A site built largely from loops, with nonpolar and charged residues side by side, poses a chemical problem: a binder must displace water from its surface while compensating any polar group that it buries. The site considered here lay on AVIToxin-VAR1 from Varanus varius, and the binder was an antibody Fv. All structures were modelled, and every binding outcome was a prediction drawn from those models rather than a measurement.

Target sequence: AVITGACDKDLQCGEGMCCAVSLWIRSIRICTPLGSSGEDCHPLSHKVPFDGQRKHHTCPCLPNLVCGQTSPGKYKCLPEFKNVF

Starting Fv: VH: QVQLQQSGPRLVRPSQTLSLTCAISGDSISSGISVWSWIRQSPSRGLEWLGRTYIRSSVSNDYAVSVKSRITVNPDTSRNQFTLQLNSVTPEDTALYYCARTSLETAADAFDYWGQGTLVTVSS VL: QSALTQPASVSGSPGQSITISCTGTSSVVRYLNYVTWYQQHPDKAPKVLLYYVSYRASGVSSRFSGSKSGNTASLTISGLQAEDQADYHCSSVDSSGQLVFGGGTKLTVL

Predicted complex (target, then binder):
Amino acid sequence: AVITGACDKDLQCGEGMCCAVSLWIRSIRICTPLGSSGEDCHPLSHKVPFDGQRKHHTCPCLPNLVCGQTSPGKYKCLPEFKNVF
Amino acid sequence: QVQLQQSGPRLVRPSQTLSLTCAISGDSISSGISVWSWIRQSPSRGLEWLGRTYIRSSVSNDYAVSVKSRITVNPDTSRNQFTLQLNSVTPEDTALYYCARTSLETAADAFDYWGQGTLVTVSS
Amino acid sequence: QSALTQPASVSGSPGQSITISCTGTSSVVRYLNYVTWYQQHPDKAPKVLLYYVSYRASGVSSRFSGSKSGNTASLTISGLQAEDQADYHCSSVDSSGQLVFGGGTKLTVL
Repeated sequence: AVITGACDKDLQCGEGMCCAVSLWIRSIRICTPLGSSGEDCHPLSHKVPFDGQRKHHTCPCLPNLVCGQTSPGKYKCLPEFKNVF
Repeated sequence: QVQLQQSGPRLVRPSQTLSLTCAISGDSISSGISVWSWIRQSPSRGLEWLGRTYIRSSVSNDYAVSVKSRITVNPDTSRNQFTLQLNSVTPEDTALYYCARTSLETAADAFDYWGQGTLVTVSS
Repeated sequence: QSALTQPASVSGSPGQSITISCTGTSSVVRYLNYVTWYQQHPDKAPKVLLYYVSYRASGVSSRFSGSKSGNTASLTISGLQAEDQADYHCSSVDSSGQLVFGGGTKLTVL
């Protein structure tokens, strides 16, 4: 099983994770899965691994996804390929 | 090896304070990696998280919006236990009350150990 | 009004697979990565099965698996056994940091 735990930096977390602010206990960071398709994301999130301390509760999207705007002020992890027509 | 043992009265009259205690063995209330909660269960409302306490260097508490005006969760580091006080109870507070732990080493919001439960009846 | 909706009951026969859904409202949908599943037998405290949607807790059979799609998380039990008859609960964290539970699902094994 993958262990999620308190962390300071992304490199302390396993593959497919980043060290994000815990939504449950906001004074700590915890290893958090990268964003899957359709999940909220922050467009200014640093790539994994980030050497500093993340300030948001969301991680960057999975490597095959991009954080795209779906409506004003809303961003979600989306497939990279462009819309055709 | 973590065990949570609950104690407290099972009958409480309306308008009084419901008080329960959860004694911890196999872990420390001030570990800095465990979070301690009270949860209740009733047939009409199912499971409800009520509040939590978390200690590292200082105490950090948070409470469910639905009860925050009436609830206090107090850690007791010397006895390795924590308490629930719910003021001004009504029959709608009748429920099976659990204490439970989450561990920041596995999942922030998954309760991996639960107390045995205390059925508290609020009635005249 | 629960922010997570589960069917009241589901049933299946031994050996079959069944799926229990947990559907979030808009306030919970973006946090469905925090979905935890619990099994509760009568007169017992809940026991965690899965956390973070699909990660199995220690000692939990691989017959239990989890997934999510859109605004719904799902628990799948394959190779259904008599001892799987229990109540199943989902939980998550809403946008304000409140921990919320679904209404629970009673699984009957026929």

Binder residues carry the prefix VH or VL, and residues without a prefix belong to the target. Numbering runs sequentially along each chain. Each trial was built on, and compared with, the best design so far, called the template.

With VH Asp109Phe and VL Asn33Lys, the binder in trial 1 was predicted to bind far more tightly. The starting Fv could not be placed reliably on the target, so there were no earlier contacts to compare. In the new complex, VH Phe109 in CDR-H3 lay against Trp24. VL Lys33 in CDR-L1 formed a salt bridge with Glu39 and a hydrogen bond to the Pro33 backbone, and rested against both residues. A phenyl ring suits an indole neighbour, as an amine suits a carboxylate, but their contributions could not be separated. Both substitutions were carried forward.

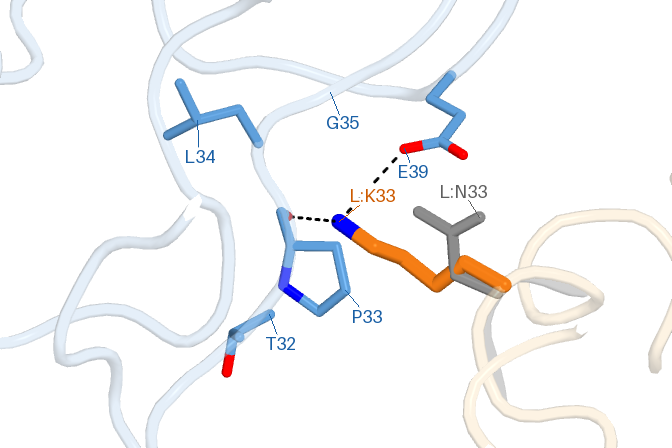
VL Asn33Lys near Thr32, Pro33, Leu34, Gly35 and Glu39, with the old side chain gray, the new one orange and target residues blue. Here and below, any dashes link polar atoms that lie close in one sampled model; a bond that most other predictions lack is treated as absent in the text.

In trial 2, the model suggested that VH Tyr54Leu left affinity higher than before. The CDR-H2 tyrosine had touched Ile25 and Ile28, whereas leucine reached only Ile25. Meanwhile, VH Arg56 settled against Ile28 and the framework residue VH Trp49 met Trp24. The smaller side chain may have let its neighbours fit more closely around this nonpolar loop. This design became the template.

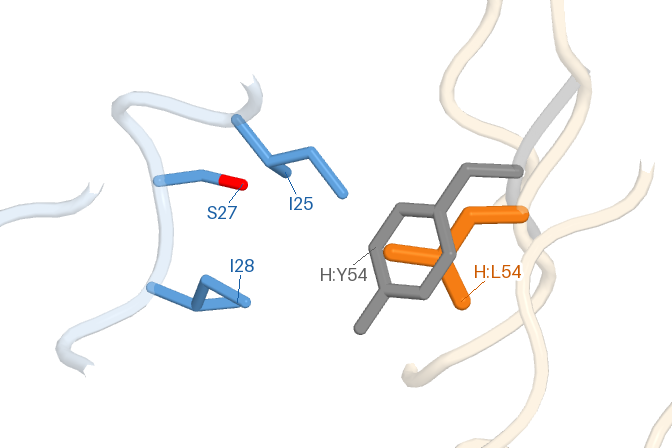
VH Tyr54Leu beside Ile25, Ser27 and Ile28.

VL Val53Ala, in trial 3, was predicted to make the Fv neither a tighter nor a looser binder. Neither residue at this CDR-L2 position made lasting contact with the target. Elsewhere, CDR-H3 gained backbone hydrogen bonds with Gly5 and lost one to Thr4, among other shifts that apparently balanced out. The template was unchanged.

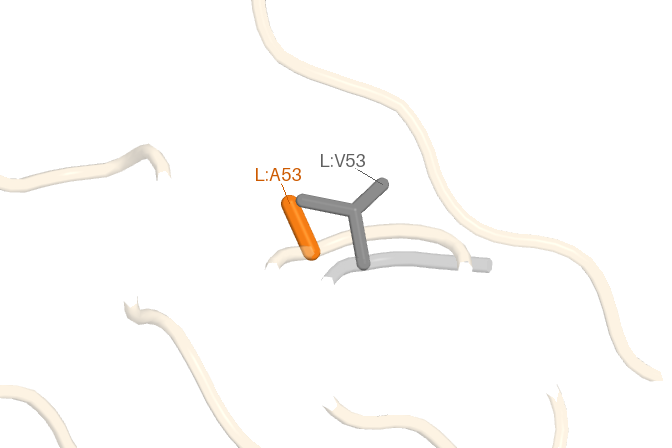
VL Val53Ala, with no target residue near enough to be drawn.

Judged against the template, VH Phe111Leu with VL Arg30Glu conferred greatly diminished predicted binding in trial 4. Leucine lost the contact that the CDR-H3 phenylalanine had made with Trp24. In CDR-L1, the arginine's salt bridge with Asp40 gave way to a close approach of negative charges, and VL Lys33 also lost its bridge to Glu39. Lost packing and charge repulsion could both have contributed, and the pair was discarded.

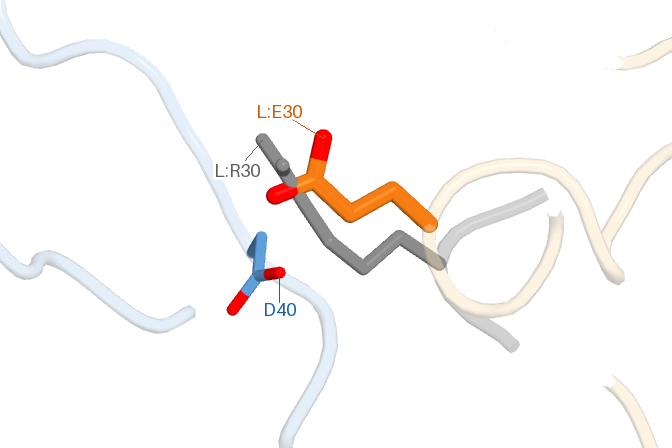
VL Arg30Glu beside Asp40.

Much weaker binding was computed for VH Phe111Ile in trial 5. Like leucine, isoleucine failed to maintain the contact with Trp24. Because this substitution was made alone, it indicated that hydrophobicity was not enough here; the reach and flat face of the ring were probably needed. VH Phe111 was retained.

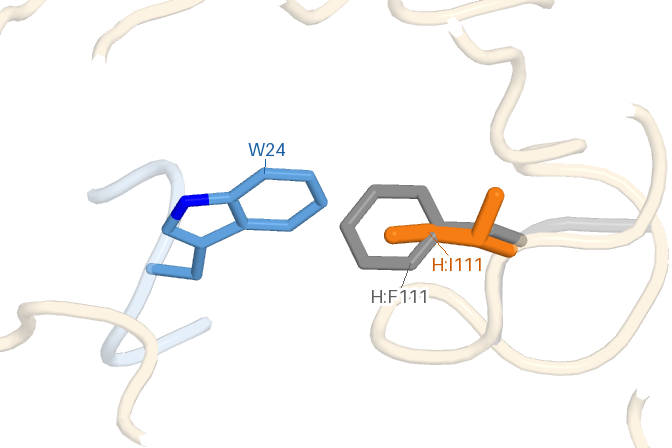
VH Phe111Ile beside Trp24.

With VH Arg52Met, the modelled binder in trial 6 appeared to bind far less tightly. The CDR-H2 arginine had lain along Trp24 and Ile25 while hydrogen bonding to the Trp24 backbone. Methionine kept only the Ile25 contact, and VH Phe109 also parted from Trp24. New backbone bonds to Thr4 and Gly5 apparently could not offset the looser enclosure of the tryptophan. The substitution was dropped.

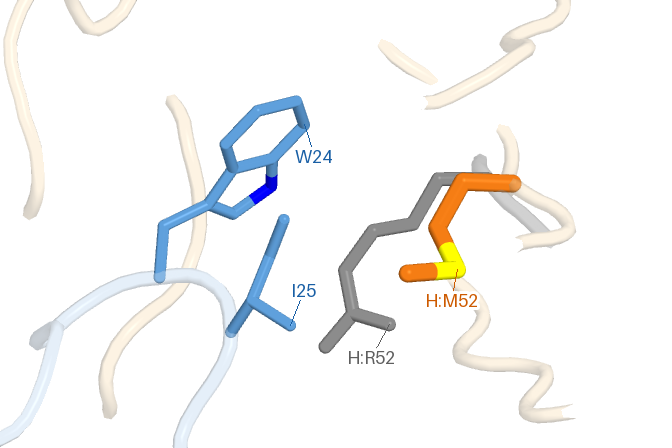
VH Arg52Met beside Trp24 and Ile25.

In trial 7, the model suggested that VH Ser60Glu and VH Ala107Pro together raised affinity. In CDR-H2, glutamate reached a hydrogen bond with Ser27, where the shorter serine had found no steady partner. In CDR-H3, proline sat against Thr4, which alanine had only grazed, and may also have stiffened the loop. These gains seemed to outweigh losses that included the bond from VH Thr106 to Thr4, although neither substitution was tested alone. Both entered the template.

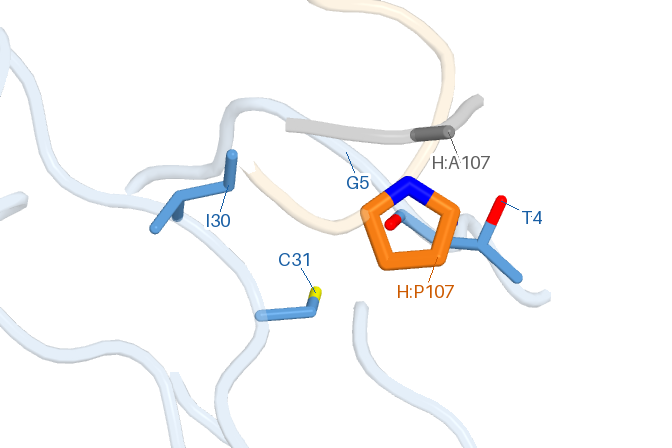
VH Ala107Pro with Thr4, Gly5, Ile30 and Cys31.

VH Leu104Asn with VL Lys33Val, in trial 8, was predicted to make the Fv a much looser binder. The CDR-H3 asparagine kept the backbone bond with Ala6 and added one with Gly5, but gave up leucine's nonpolar contact with Ile28. Valine, short and uncharged, could reproduce neither the lysine's salt bridge with Glu39 nor its hydrogen bond to Pro33. Either loss might have dominated, and the template stood.

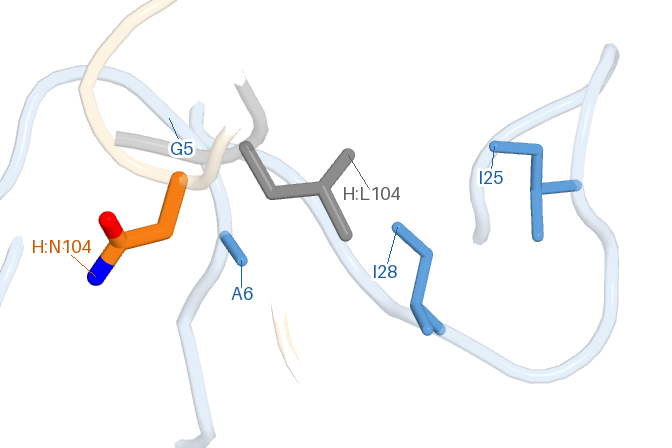
VH Leu104Asn with Gly5, Ala6, Ile25 and Ile28.

Relative to the template, VH Pro107Thr with VL Val93Leu conferred diminished predicted binding in trial 9. Threonine only brushed Thr4, against which proline had rested. In CDR-L3, leucine preserved valine's contact with Leu23 and extended to Trp24. Added contact with the tryptophan thus did not guarantee a gain, perhaps because removing the proline cost more. Neither substitution was kept.

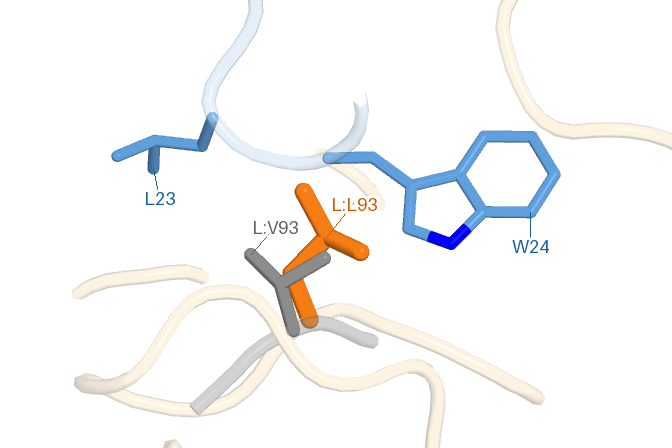
VL Val93Leu beside Leu23 and Trp24.

Weaker binding was computed for VH Pro107Tyr with VL Tyr55Glu in trial 10. Despite its size, the new tyrosine made only marginal contact with Thr4. In CDR-L2, VL Tyr55 had covered Met17 and Pro33, and glutamate engaged neither, as might be expected of a carboxylate facing nonpolar surface. Both positions lost packing, and the pair was set aside.

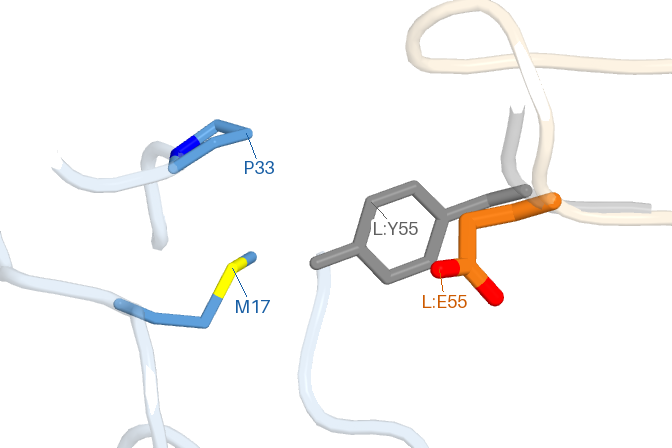
VL Tyr55Glu with Met17 and Pro33.

With VH Arg52Phe and VL Arg30Lys, the binder in trial 11 was predicted to bind about as tightly as the template. Phenylalanine lost the hydrogen bond to the Trp24 backbone but, unlike methionine, stayed against both Trp24 and Ile25. Lysine preserved the salt bridge with Asp40, and a new one joined VH Asp62 to Arg26. The arginine's hydrogen bond therefore seemed replaceable in this setting. The template remained as it was.

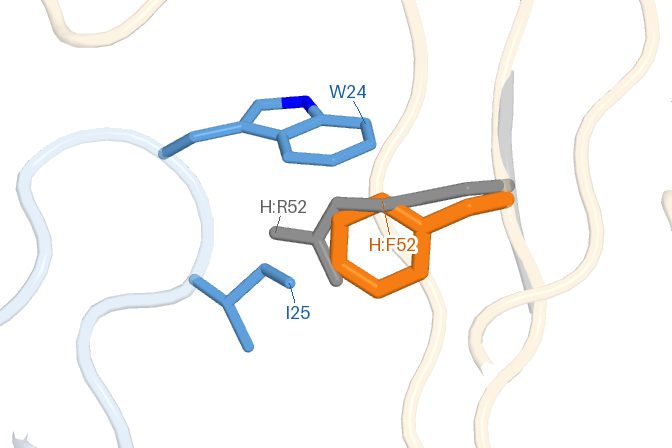
VH Arg52Phe beside Trp24 and Ile25.

In trial 12, the model suggested that VH Ala108Tyr and VH Phe109Val left affinity lower than before. Tyrosine made fuller contact with Ile30 than alanine had, and valine still touched Trp24, but VL Val93 separated from Leu23 and the framework residue VL Lys68 no longer lay against Glu39. Valine may have covered the indole less well, or the bulky tyrosine may have displaced its neighbours. The pair was not adopted.

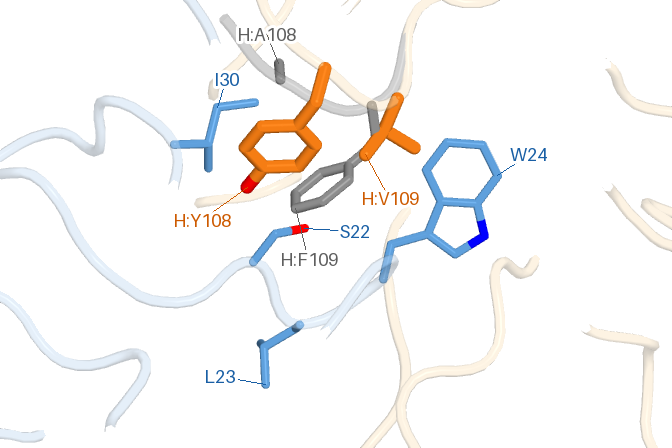
VH Ala108Tyr and VH Phe109Val with Ser22, Leu23, Trp24 and Ile30.

VH Thr106Ser, in trial 13, was expected from the model to make the Fv a looser binder. Both residues at this CDR-H3 position only skimmed Thr4 and Gly5, and serine also grazed Ile30. VL Lys68 lost its packing with Glu39, while other contacts appeared. The contacts did not clearly explain the result, and threonine was retained.

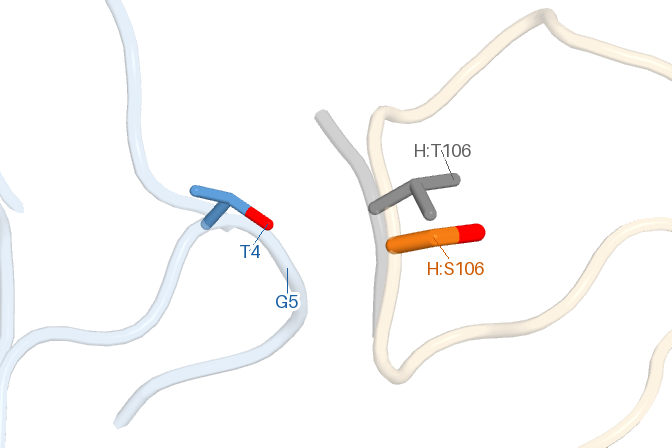
VH Thr106Ser near Thr4 and Gly5.

Judged against the template, VH Ser37Val conferred essentially no change in predicted binding in trial 14. Valine in CDR-H1 made firmer contact with Trp24 than serine had, and VH Phe109 gained Ile25, while VL Lys68 eased away from Glu39. The tryptophan may already have been covered well enough that more nonpolar surface added little. The substitution was not carried forward.

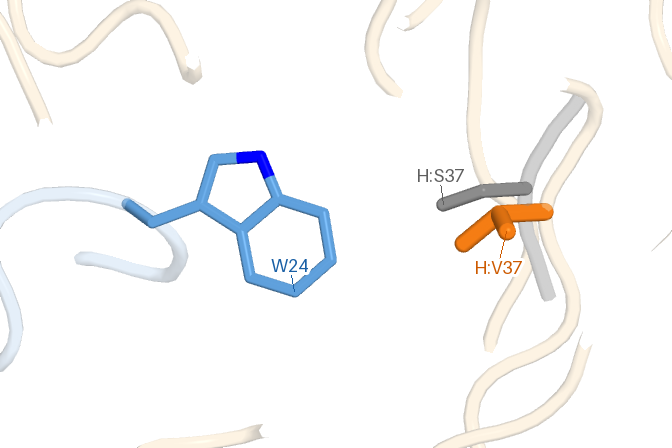
VH Ser37Val beside Trp24.

For VH Thr106Ile with VH Phe109Asp, trial 15 gave weaker computed binding. Isoleucine, like threonine, remained at the fringe of the interface near Thr4 and Gly5. Aspartate still touched Trp24, but put a charge where a ring had been, and VL Val93 lost Leu23. The cost of stripping water from a carboxylate was a plausible cause, though the trial did not isolate it. Both substitutions were dropped.

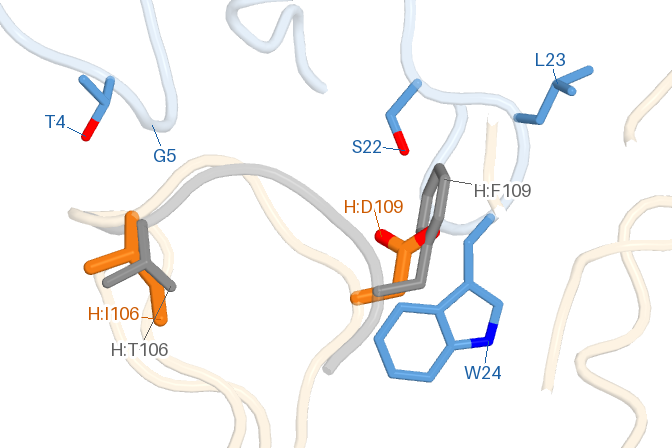
VH Thr106Ile and VH Phe109Asp with Thr4, Gly5, Ser22, Leu23 and Trp24.

With VL Arg30Lys alone, the modelled binder in trial 16 appeared to bind less tightly. Lysine kept the salt bridge with Asp40 and avoided arginine's close approach to the positive Lys74, so the contacts offered no clear explanation. Arginine's broader guanidinium group may suit this carboxylate better. The result also hinted that VH Arg52Phe had compensated for the lysine in trial 11. VL Arg30 stayed in the template.

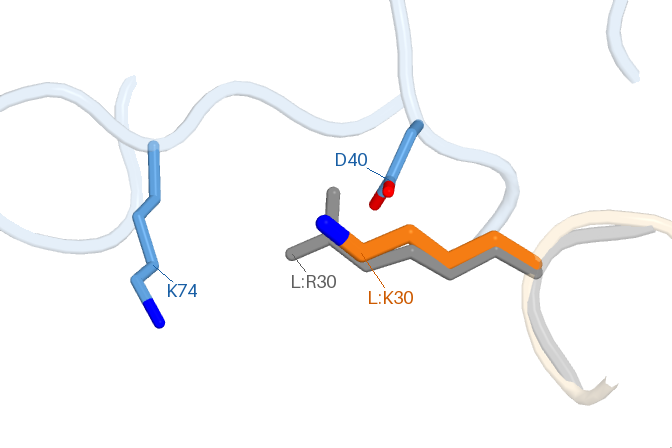
VL Arg30Lys with Asp40 and Lys74.

In trial 17, the model suggested that VH Val35Met and VH Arg52Tyr lowered affinity. Both new residues, in CDR-H1 and CDR-H2 respectively, maintained contact with Trp24 and Ile25, but the hydrogen bond to the Trp24 backbone disappeared. VH Thr102 also lost Trp24, and VH Leu104 lost Ile28. The altered bulk may have nudged CDR-H3 off this loop. Neither substitution was kept.

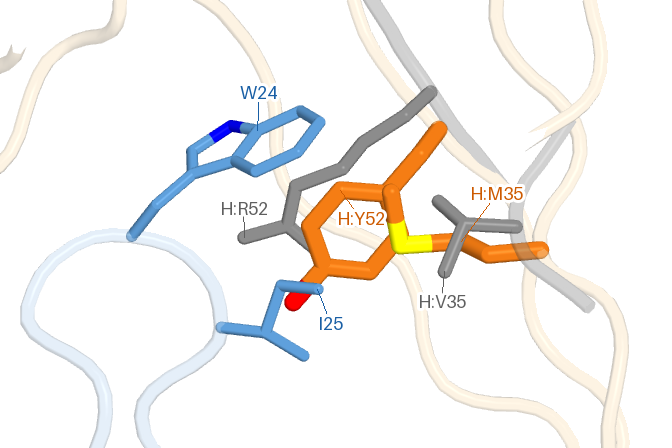
VH Val35Met and VH Arg52Tyr beside Trp24 and Ile25.

VL Tyr31Phe with VL Leu99Ile, in trial 18, was predicted to make the Fv a far looser binder. Locally little changed: the CDR-L1 ring still met Leu23, and the CDR-L3 side chain still met Trp24. However, the salt bridges from VL Arg30 to Asp40 and from VL Lys33 to Glu39 were lost. Removing a hydroxyl or moving a branch point may have shifted VL enough to break them. The template was retained.

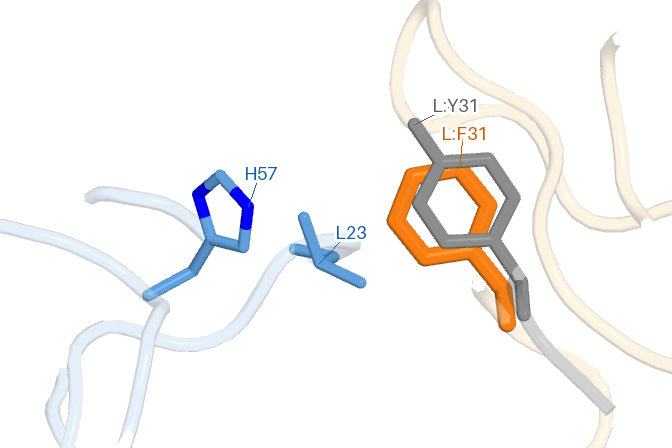
VL Tyr31Phe with Leu23 and His57.

Against the template, VH Ser57Gly with VH Phe109Asp conferred diminished predicted binding in trial 19. Neither serine nor glycine at the CDR-H2 position engaged the target, and aspartate lost the phenylalanine's contact with Trp24 as new contacts formed at Ile3 and Thr4. Loss of the ring was the likelier cause, although added flexibility from glycine could not be excluded. The pair was discarded.

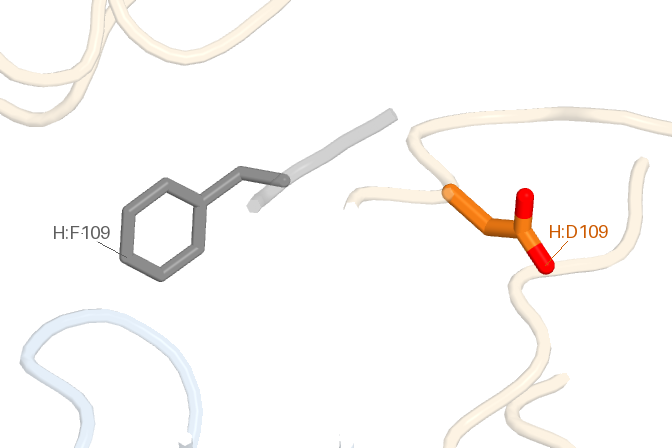
VH Phe109Asp, with the old binder laid onto the new pose and no target residue near enough to be drawn.

The best design overall was that of trial 7, carrying VH Tyr54Leu, VH Ser60Glu, VH Ala107Pro, VH Asp109Phe and VL Asn33Lys. Its interface was modelled with confidence, and its predicted binding was far better than that of the starting Fv.

Final Fv: VH: QVQLQQSGPRLVRPSQTLSLTCAISGDSISSGISVWSWIRQSPSRGLEWLGRTLIRSSVENDYAVSVKSRITVNPDTSRNQFTLQLNSVTPEDTALYYCARTSLETPAFAFDYWGQGTLVTVSS VL: QSALTQPASVSGSPGQSITISCTGTSSVVRYLKYVTWYQQHPDKAPKVLLYYVSYRASGVSSRFSGSKSGNTASLTISGLQAEDQADYHCSSVDSSGQLVFGGGTKLTVL

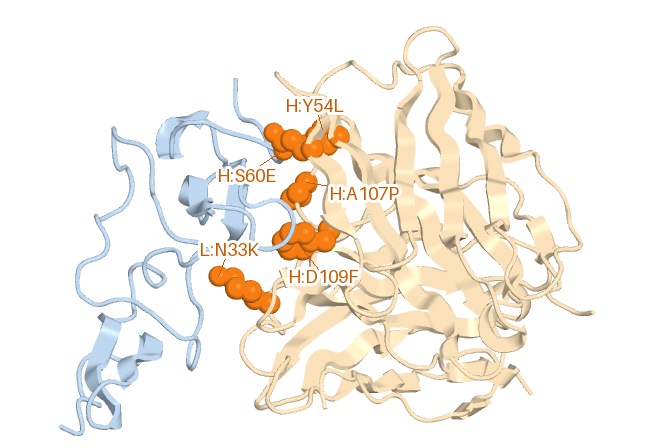
The whole final complex, with the target pale blue, the binder pale orange and side chains that differ from the start shown as orange spheres.

Taken together, the predictions favored a close, largely nonpolar enclosure of Leu23, Trp24 and Ile25. The evidence for an aromatic ring against Trp24 was clearest at VH Phe111, and was consistent at VH Phe109, though drawn there only from paired substitutions. VH position 52 was best served by a side chain spanning Trp24 and Ile25, either arginine or possibly phenylalanine, and VH position 54 by leucine rather than tyrosine. VH Val35, VH Trp49, VH Thr102 and VL Leu99 completed the enclosure of Trp24, while VL Tyr31, VL Tyr34 and VL Val93 met Leu23.

The predictions also favored long, positive side chains opposite the acidic residues: VL Lys33 and VL Lys68 at Glu39, and VL Arg30, in preference to lysine, at Asp40. Around these, the preferred design placed VH Glu60 at Ser27, VH Pro107 at Thr4, VH Leu104 at Ile28, and VL Tyr55 over Met17 and Pro33. Designs fared worse in the models when they replaced the rings beside Trp24 with aliphatic or acidic groups, set a negative charge against Asp40, or lost the CDR-L1 salt bridges, which even conservative substitutions elsewhere could disturb.